# An antibody Fv against a Bacteroidaceae N-acetyltransferase

Target sequence: MNPKVLKSNNNYPFKNFSGTVWYVAMGDGDISGFMPLKRNNTGFHIDNYYISDDDPSVIDSLLDSLTEAMNNGKFSLTALVHKRHVRDFRRNHFNTTIELSEYDMMQYAPVGYE

Starting Fv sequences: VH: QVQLVQSGAEVKKPGASVKVSCKASGYTFTDHYIHWVRQAPGQGLEWMGYIDPEDGATKYAQNFQDRVTMTRDTSISTAYMELSRLRSDDTAVYYCARSIDIPYGDDIFAYWGQGTTVTVSS VL: DIVMSQSPSSLSASVGDRVTITCKSSQSLYEENLDINFLAWYQQKPGKSPKLLIYWGSTLQSGVPDRFSGSGSGTDFTLTISSLQPEDFATYYCQQLRVPLTFGQGTKLEIK

Folding the sequences together gives this model.
Amino acid sequence: MNPKVLKSNNNYPFKNFSGTVWYVAMGDGDISGFMPLKRNNTGFHIDNYYISDDDPSVIDSLLDSLTEAMNNGKFSLTALVHKRHVRDFRRNHFNTTIELSEYDMMQYAPVGYE
Amino acid sequence: QVQLVQSGAEVKKPGASVKVSCKASGYTFTDHYIHWVRQAPGQGLEWMGYIDPEDGATKYAQNFQDRVTMTRDTSISTAYMELSRLRSDDTAVYYCARSIDIPYGDDIFAYWGQGTTVTVSS
Amino acid sequence: DIVMSQSPSSLSASVGDRVTITCKSSQSLYEENLDINFLAWYQQKPGKSPKLLIYWGSTLQSGVPDRFSGSGSGTDFTLTISSLQPEDFATYYCQQLRVPLTFGQGTKLEIK
């Protein structure tokens, strides 16, 4: 994983990995994106992700896998989403809960597991 | 050394427009939003909106939505705020501001221009 | 919009005094996933631009003297100056950090 890429995506270095699960997208032998999940009281949270070239198909691929996992486990998923990706997250059924200037806090509620 | 240097004071008549400039230096101009904040004489601070210099996308406070235009020229690292249909209660000091360099600090204003006094009188 | 209320509107104090200024928001500013309160404090002297003092409710900005401190969480926040200095006579503003951004009306701190 390229530390420079992580820094440019959200200005954090690597986080403590206790309780962290990484979802990684691959394209042509390279990492095309990733979303680290942190456990919280109601489910999981994403705040340090990377999408190569802001490719919407990479976002869709990662979020399809993540939301399926959240549905299976009946967990909510919150994400701190760059403004340029808000439309892509909304397409994947995330909704804005808090607006900042350069980010939205967004939430996905699990469906269909009763 | 981040610096924001604003254009000089303006005196305008009601109904006119004013365009204030904010020249940035000491960082990559397109990496940070520019916010505009005004302060009427003897009053508090009022947020007007922001611009993303990368693509020119803007967000305006409701009170200014129909009168403010924020633009930028990336070739000279300069942001602009234009306020139209000026009224006497638009008399204020207008500031540009940039966020602190920390994660999730997008709305914490560590860097301010020196301010531009706009006086609207007949 | 989130309304920010500061108290008092003004106060007079002497050099060496301990001063507290309060700020209340109409909605909670605490974000549990980040463990952050979306609140900042600024100092402004006449004819000058605002100066950032504290962010996230309690984090001291680099270069700000440690006699300044911030406390509180959620809706109630306090700025404290532990031993007032001559250069601290100014107007102080709180700001909530969610869009649309709003400021408190200010607290003017004057020499007694």
């Amino acid at each position: 994983m390229n530390p420079k890429v992580l820094k440019s995506n959200n200005n954090y270095p690597f986080k403590n990995f206790s309780g962290t699960v990484w979802y990684v997208a691959m394209g042509d032998g390279d990492i095309s994106g990733f979303m680290p999940l942190k456990r919280n009281n109601t489910g999981f949270h994403i705040d340090n992700y990377y999408i190569s070239d802001d490719d919407p198909s990479v976002i869709d691929s990662l979020l399809d896998s993540l939301t399926e996992a959240m549905n299976n486990g009946k967990f909510s998923l919150t994400a701190l989403v760059h403004k340029r990706h808000v439309r892509d997250f909304r397409r994947n059924h995330f909704n804005t809960t808090i607006e900042l200037s350069e980010y939205d806090m967004m939430q996905y509620a699990p469906v269909g597991y009763e | 050394q981040v610096q924001l240097v604003q254009s000089g004071a303006e005196v305008k008549k009601p109904g006119a427009s004013v365009k204030v400039s904010c020249k940035a230096s000491g960082y990559t101009f397109t990496d940070h939003y520019i916010h505009w904040v005004r302060q009427a004489p003897g009053q508090g601070l009022e947020w007007m909106g922001y611009i993303d210099p990368e693509d020119g996308a803007t967000k305006y406070a409701q009170n200014f939505q129909d009168r403010v235009t924020m633009t930028r020229d990336t070739s000279i690292s300069t942001a602009y705020m234009e306020l139209s249909r000026l009224r006497s209660d638009d008399t204020a000091v207008y500031y540009c501001a940039r966020s602190i360099d920390i994660p999730y600090g997008d709305d914490i204003f560590a860097y301010w221009g020196q301010g531009t006094t706009v006086t609207v009188s007949s | 919009d989130i309304v920010m209320s500061q108290s008092p509107s003004s106060l007079s104090a002497s050099v060496g005094d301990r001063v507290t200024i309060t700020c209340k928001s109409s909605q909670s500013l605490y974000e549990e996933n980040l463990d952050i309160n979306f609140l900042a404090w600024y100092q402004q002297k006449p004819g000058k631009s605002p100066k950032l003092l504290i962010y996230w409710g309690s984090t001291l900005q680099s270069g700000v003297p440690d006699r300044f401190s911030g406390s509180g969480s959620g809706t109630d926040f306090t700025l404290t100056i532990s031993s007032l200095q001559p250069e601290d006579f100014a107007t102080y503003y709180c700001q909530q950090l969610r869009v649309p951004l709003t400021f408190g009306q200010g607290t003017k701190l004057e020499i007694k």

The target is an N-acetyltransferase from Bacteroidaceae, and the binder consists of the variable domains of a heavy chain (HC) and a light chain (LC). Binder residues carry the prefix HC or LC, and residues without one belong to the target. Numbering is sequential along each chain and follows no antibody convention. All structures and changes in binding described here are computational predictions, unconfirmed by measurement.

The site centres on a target loop, Leu100 through Glu102, and the strand residues that flank it: Ile98, Glu99, Tyr103 and Met105. In the starting model, HC Tyr33, HC Tyr50, HC Asp106 and HC Asp107 gather around Ser101 and Glu102. Glu99 forms a salt bridge with HC Lys59 and a main-chain hydrogen bond with LC Val99. The LC covers the hydrophobic Ile98, Leu100 and Met105 and reaches Asn40 and His45, while HC Tyr104 rests against Asp47 and Leu80.

Each step makes one or more substitutions in the best design so far, called the incumbent, and is judged against it.

## HC CDR3 and the surface around Leu80 and Glu102

Step 1 changes HC Tyr104 to Phe, and predicted affinity falls steeply. The tyrosine lies against Asp47 and Leu80, whereas the variant cannot be placed on the target with confidence. Only a hydroxyl group separates the two side chains, which suggests that a purely hydrophobic ring is a poor match for this partly polar surface. The starting design remains the incumbent.

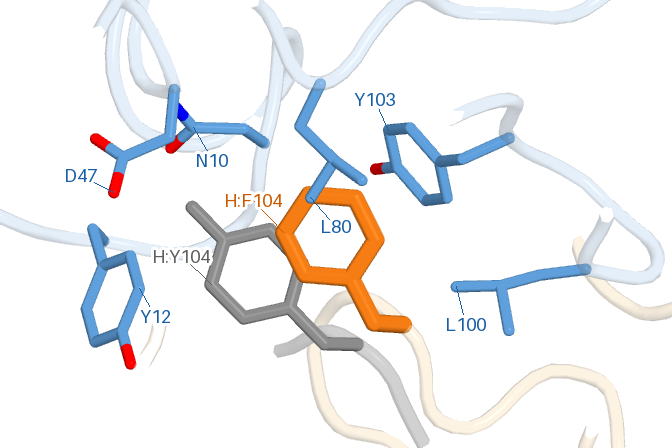
HC Tyr104 to Phe, overlaid on the earlier pose near Asp47, Leu80 and Tyr103, with the old side chain in gray, the new one in orange and target residues in blue. The close-ups each come from a single predicted structure, whose polar contacts are dashed; the text goes by what most predictions agree on, which may be fewer bonds.

Step 2 changes HC Tyr104 to His, and computed binding goes up. Histidine keeps the contacts with Asp47 and Leu80, and LC Leu34 now also reaches Asp47. A smaller ring that can both donate and accept hydrogen bonds plausibly suits a spot where an acid adjoins a hydrophobic residue. The substitution is carried forward.

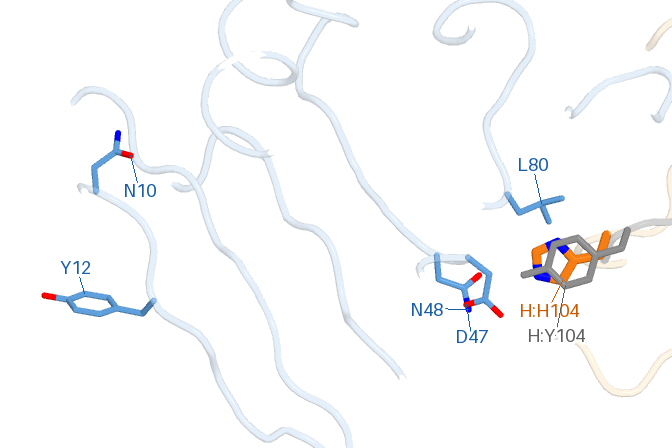
HC Tyr104 to His, shown with Asp47, Asn48 and Leu80.

Step 3 combines HC Ser99 to Arg with HC Asp106 to Pro, and the pair is predicted to strengthen binding. The serine only grazes Glu102, while the longer arginine lies against it. HC Asp106 hydrogen-bonds to the backbone of Glu102 and Tyr103, but holds its negative charge close to that of Glu102. Proline gives up those bonds and keeps only the contact with Leu100.

Around them, HC His32 and the backbone of HC Tyr33 gain hydrogen bonds to Glu102, and HC His35 gains one to Ser101. HC His104 leaves Asp47 and Leu80, and LC Asn33 loses a bond to Asn40. A more favorable charge environment for Glu102 is a likely explanation, although neither substitution can be credited alone. Both enter the incumbent.

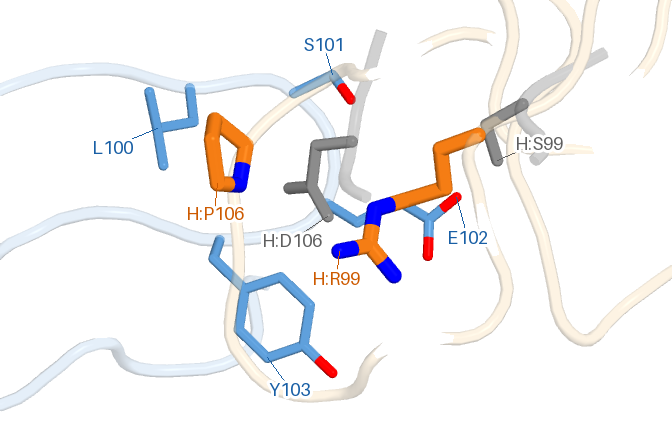
HC Ser99 to Arg and HC Asp106 to Pro, beside Leu100, Ser101, Glu102 and Tyr103.

## The CDR1 loops and their neighbours

Step 4 pairs HC Tyr33 to Gly with LC Arg98 to Leu, and the variant scores far below the incumbent. HC Tyr33 covers Ser101 and Glu102, with its backbone bonded to the latter, and LC Arg98 leans on Ile98. The variant has no reliable bound arrangement. Removing a ring from the centre of the site could account for this, but the LC substitution may contribute too. Neither is kept.

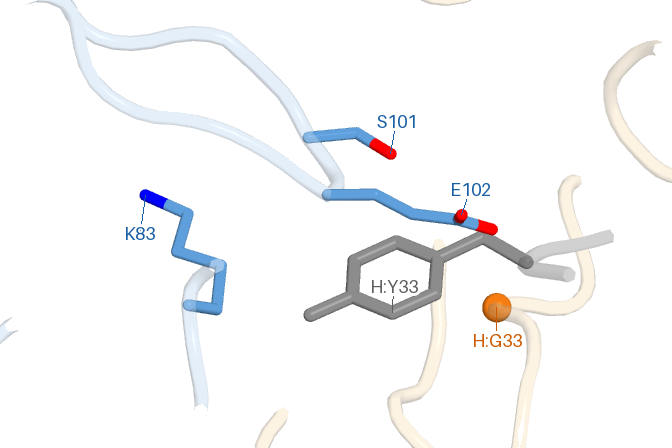
HC Tyr33 to Gly, shown with Lys83, Ser101 and Glu102.

In step 5, LC Glu31 to Met leaves predicted affinity about level. The glutamate touches both Ile98 and Met105, and the methionine only Ile98. Nearby, LC Asn33 trades a hydrogen bond with Thr42 for one with Thr78 and picks up Met105. The gains and losses appear to cancel despite the more hydrophobic side chain, and the incumbent stands.

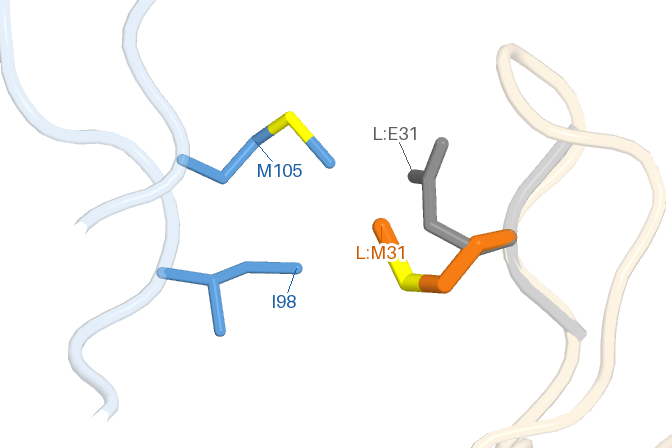
LC Glu31 to Met, next to Ile98 and Met105.

Step 6, HC Asp55 to Ser, is predicted to be harmless but brings no gain. Neither residue at this CDR2 position makes a lasting contact with the target, which fits the neutral result. A contact between LC Glu32 and Thr42 disappears without evident cost. The substitution is not adopted.

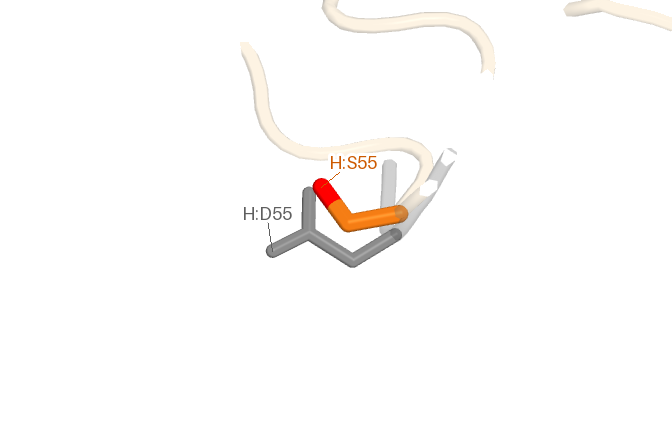
HC Asp55 to Ser, with no target residue near enough to be drawn.

Step 7 changes HC His32 to Tyr, and computed binding goes down. Histidine sits against Glu102 and hydrogen-bonds to it, while tyrosine hardly reaches it. Glu102 instead forms a salt bridge with HC Arg99 and lies near the like-charged HC Asp107. HC His104 also gains a bond to Asn48 and loses those to Tyr49, Leu80 and Tyr103. The bulkier ring seems unable to reproduce the bond to Glu102, and HC His32 is retained.

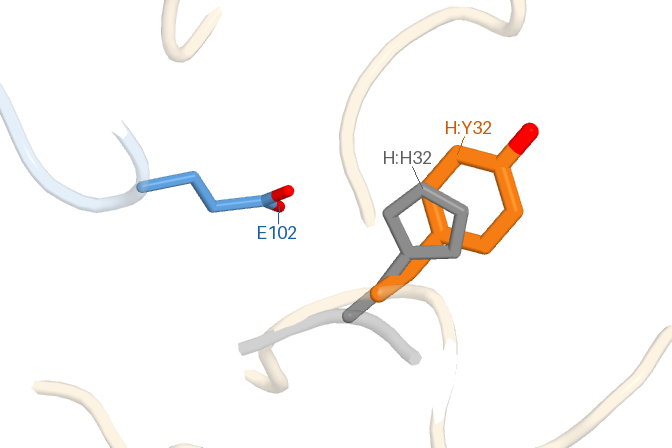
HC His32 to Tyr, beside Glu102.

## Contacts around Asn48, Glu102 and Thr78

Step 8, HC His104 to Leu, is predicted to weaken binding. In the incumbent, this histidine lies against Asn48, Tyr49 and Tyr103. It hydrogen-bonds to the backbone of Tyr49 and Leu80, and through its own backbone to Tyr103. Leucine touches Asp47, Asn48 and Leu80 but makes none of these bonds. As with phenylalanine, the likely shortcoming is a side chain with no polar group, and the variant is set aside.

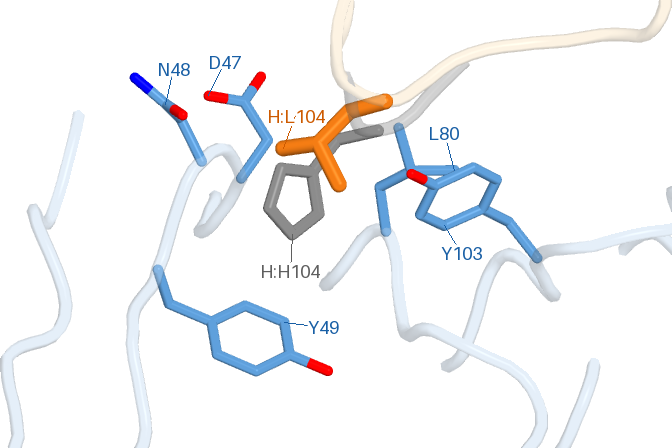
HC His104 to Leu, among Asp47, Asn48, Tyr49, Leu80 and Tyr103.

Step 9 joins HC His32 to Tyr with HC Tyr33 to Phe, and predicted affinity falls. Phenylalanine preserves the contacts of HC Tyr33 with Ser101 and Glu102, including the backbone hydrogen bond. HC Tyr32 again fails to bond to Glu102. Since that substitution alone gives a similar decline, it probably explains this one, although the phenylalanine is not tested separately. The incumbent is unchanged.

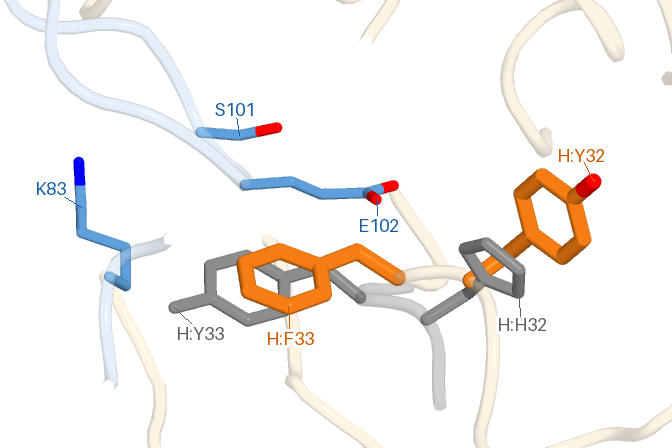
HC His32 to Tyr and HC Tyr33 to Phe, shown with Lys83, Ser101 and Glu102.

In step 10, LC Asn33 to Thr scores about the same as the incumbent. Asparagine touches Thr78 and hydrogen-bonds to Thr42 and, through its backbone, to Asn40. Threonine keeps only the Thr78 contact, and LC Glu31 comes away from Ile98. These polar bonds seem to contribute little, perhaps because water can replace them. LC Asn33 stays.

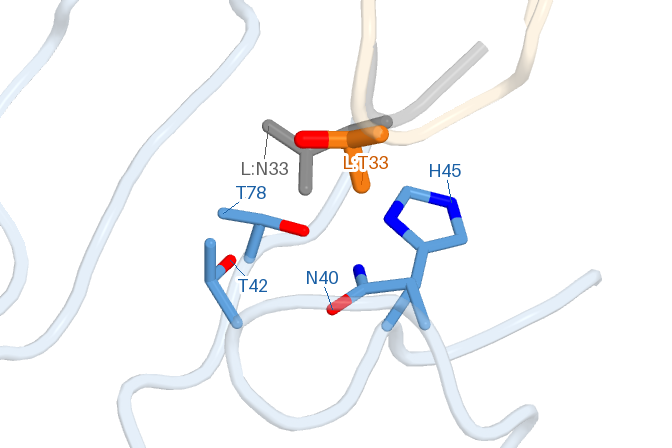
LC Asn33 to Thr, near Asn40, Thr42, His45 and Thr78.

Step 11 combines HC His32 to Tyr with LC Asp35 to Gly, a pair that is predicted to be harmful. LC position 35 has no persistent target contact before or after. HC position 32 once more loses its bond to Glu102, and the bond from HC His35 to Ser101 goes as well. The salt bridge from HC Arg99 to Glu102 reappears but apparently does not compensate. The glycine offers no visible rescue, and both substitutions are dropped.

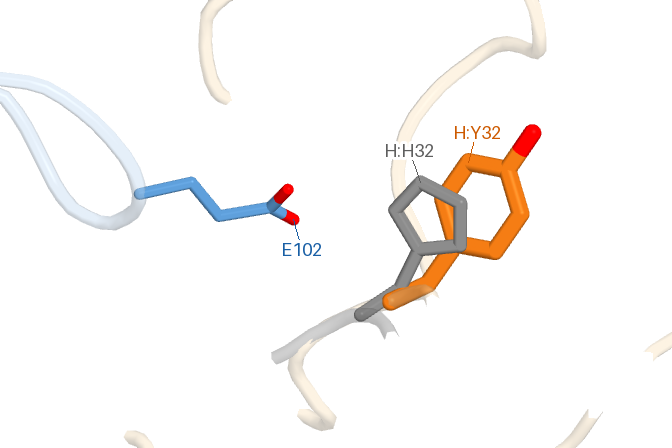
HC His32 to Tyr in the double variant, shown with Glu102.

Step 12 changes HC His104 to Ser, and computed binding is essentially unchanged. Serine lacks the bonds that histidine makes to Tyr49, Leu80 and Tyr103, but it hydrogen-bonds to Asn48 and still touches Tyr103. HC Pro103 also settles against Asn48. Set beside the leucine result, this suggests that polarity matters more than size here. The incumbent keeps histidine.

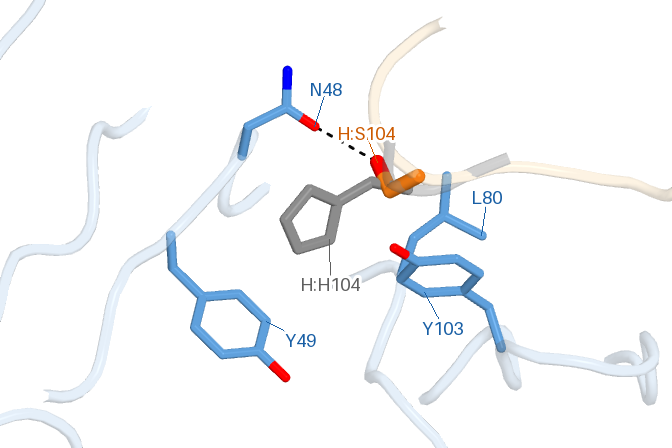
HC His104 to Ser, with Asn48, Tyr49, Leu80 and Tyr103.

Step 13 changes HC Tyr33 to Leu, and predicted affinity falls sharply. Leucine retains the contacts with Ser101 and Glu102 and the backbone hydrogen bond, so the local contacts do not explain so large a loss. Elsewhere, HC His104 shifts its bonding from Tyr49 and Leu80 to Asn48, and HC Asp107 lies close to Glu102. A flat aromatic ring may cover the target loop in a way that a branched side chain cannot. Tyrosine is retained.

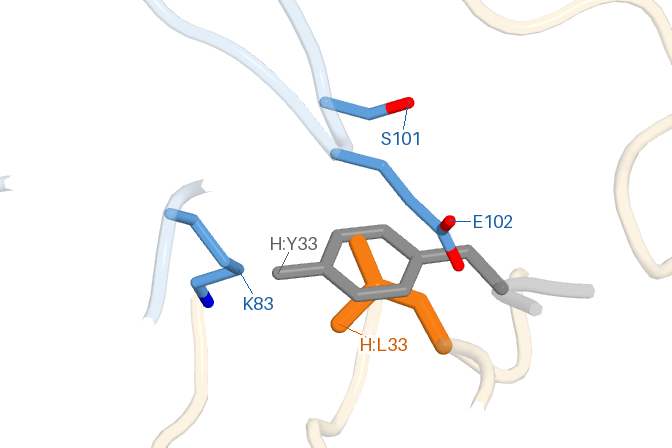
HC Tyr33 to Leu, beside Lys83, Ser101 and Glu102.

## HC CDR3 and LC CDR1

Step 14 changes HC Ile108 to Val, and predicted affinity rises. Neither side chain is in steady contact with the target, so the effect is presumably indirect, perhaps through the seating of CDR3. LC Asn33 gains a hydrogen bond to Asn40 and a contact with His45. Meanwhile HC His104 loses its bonds to the backbone of Tyr49 and Leu80, and HC Asp107 approaches Glu102. Those two shifts also occur in steps 7 and 13, so they are unlikely to explain those declines by themselves. The valine variant becomes the incumbent.

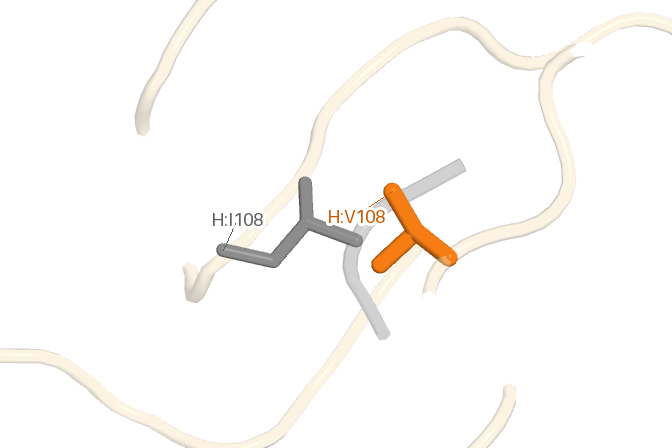
HC Ile108 to Val, with no target residue within drawing range.

Step 15 pairs HC Pro103 to Met with LC Leu34 to Ser, and the variant scores below the incumbent. The proline only brushes Tyr103, whereas methionine reaches Tyr12 and Asn48, and HC His104 regains its bond to Tyr49. At LC position 34, serine abandons Leu80 and Met105 for a contact with His45 and a backbone hydrogen bond to Lys38. Lost hydrophobic cover, a more flexible CDR3, or both may outweigh the new contacts. Neither substitution is kept.

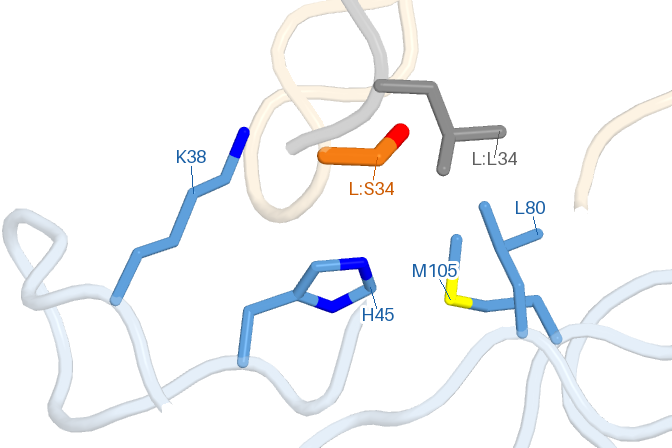
LC Leu34 to Ser, shown with Lys38, His45, Leu80 and Met105.

## The interface as a whole

The best design overall comes from step 14 and scores far above the starting Fv. It carries HC Ser99 to Arg, HC Tyr104 to His, HC Asp106 to Pro and HC Ile108 to Val, all in CDR3.

Final Fv sequences: VH: QVQLVQSGAEVKKPGASVKVSCKASGYTFTDHYIHWVRQAPGQGLEWMGYIDPEDGATKYAQNFQDRVTMTRDTSISTAYMELSRLRSDDTAVYYCARRIDIPHGPDVFAYWGQGTTVTVSS VL: DIVMSQSPSSLSASVGDRVTITCKSSQSLYEENLDINFLAWYQQKPGKSPKLLIYWGSTLQSGVPDRFSGSGSGTDFTLTISSLQPEDFATYYCQQLRVPLTFGQGTKLEIK

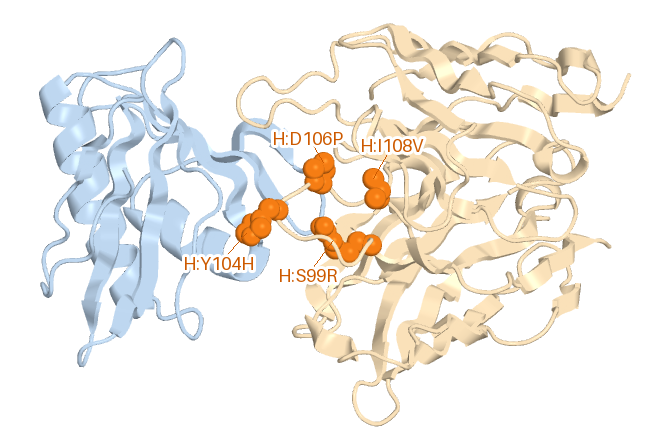
The final complex, with the target in pale blue, the binder in pale orange and the side chains that differ from the start as orange spheres.

The predictions favor a binder that closely surrounds Ser101 and Glu102. This means an aromatic ring at HC position 33, with tyrosine the best supported, histidine at HC position 32 to bond to Glu102, and hydrogen bonds to Ser101 from HC His35 and HC Asp107. HC Arg99 and HC Pro106 are favored as a pair, adding a positive charge and removing a negative one beside Glu102. HC position 104 does best with a polar side chain, histidine or serine, and valine is preferred to isoleucine at HC position 108, away from direct contact.

In the favored model, LC Leu34, LC Phe38 and LC Val99 cover the hydrophobic surface of Leu80, Ile98, Leu100 and Met105, while HC Lys59 pairs with Glu99, although no step isolates their contributions. LC positions 31 and 33 and HC position 55 tolerate the substitutions tried but gain nothing from them. The predictions argue against a wholly nonpolar side chain at HC position 104, tyrosine at HC position 32, loss of the ring at HC position 33, and the combination of HC Met103 with LC Ser34.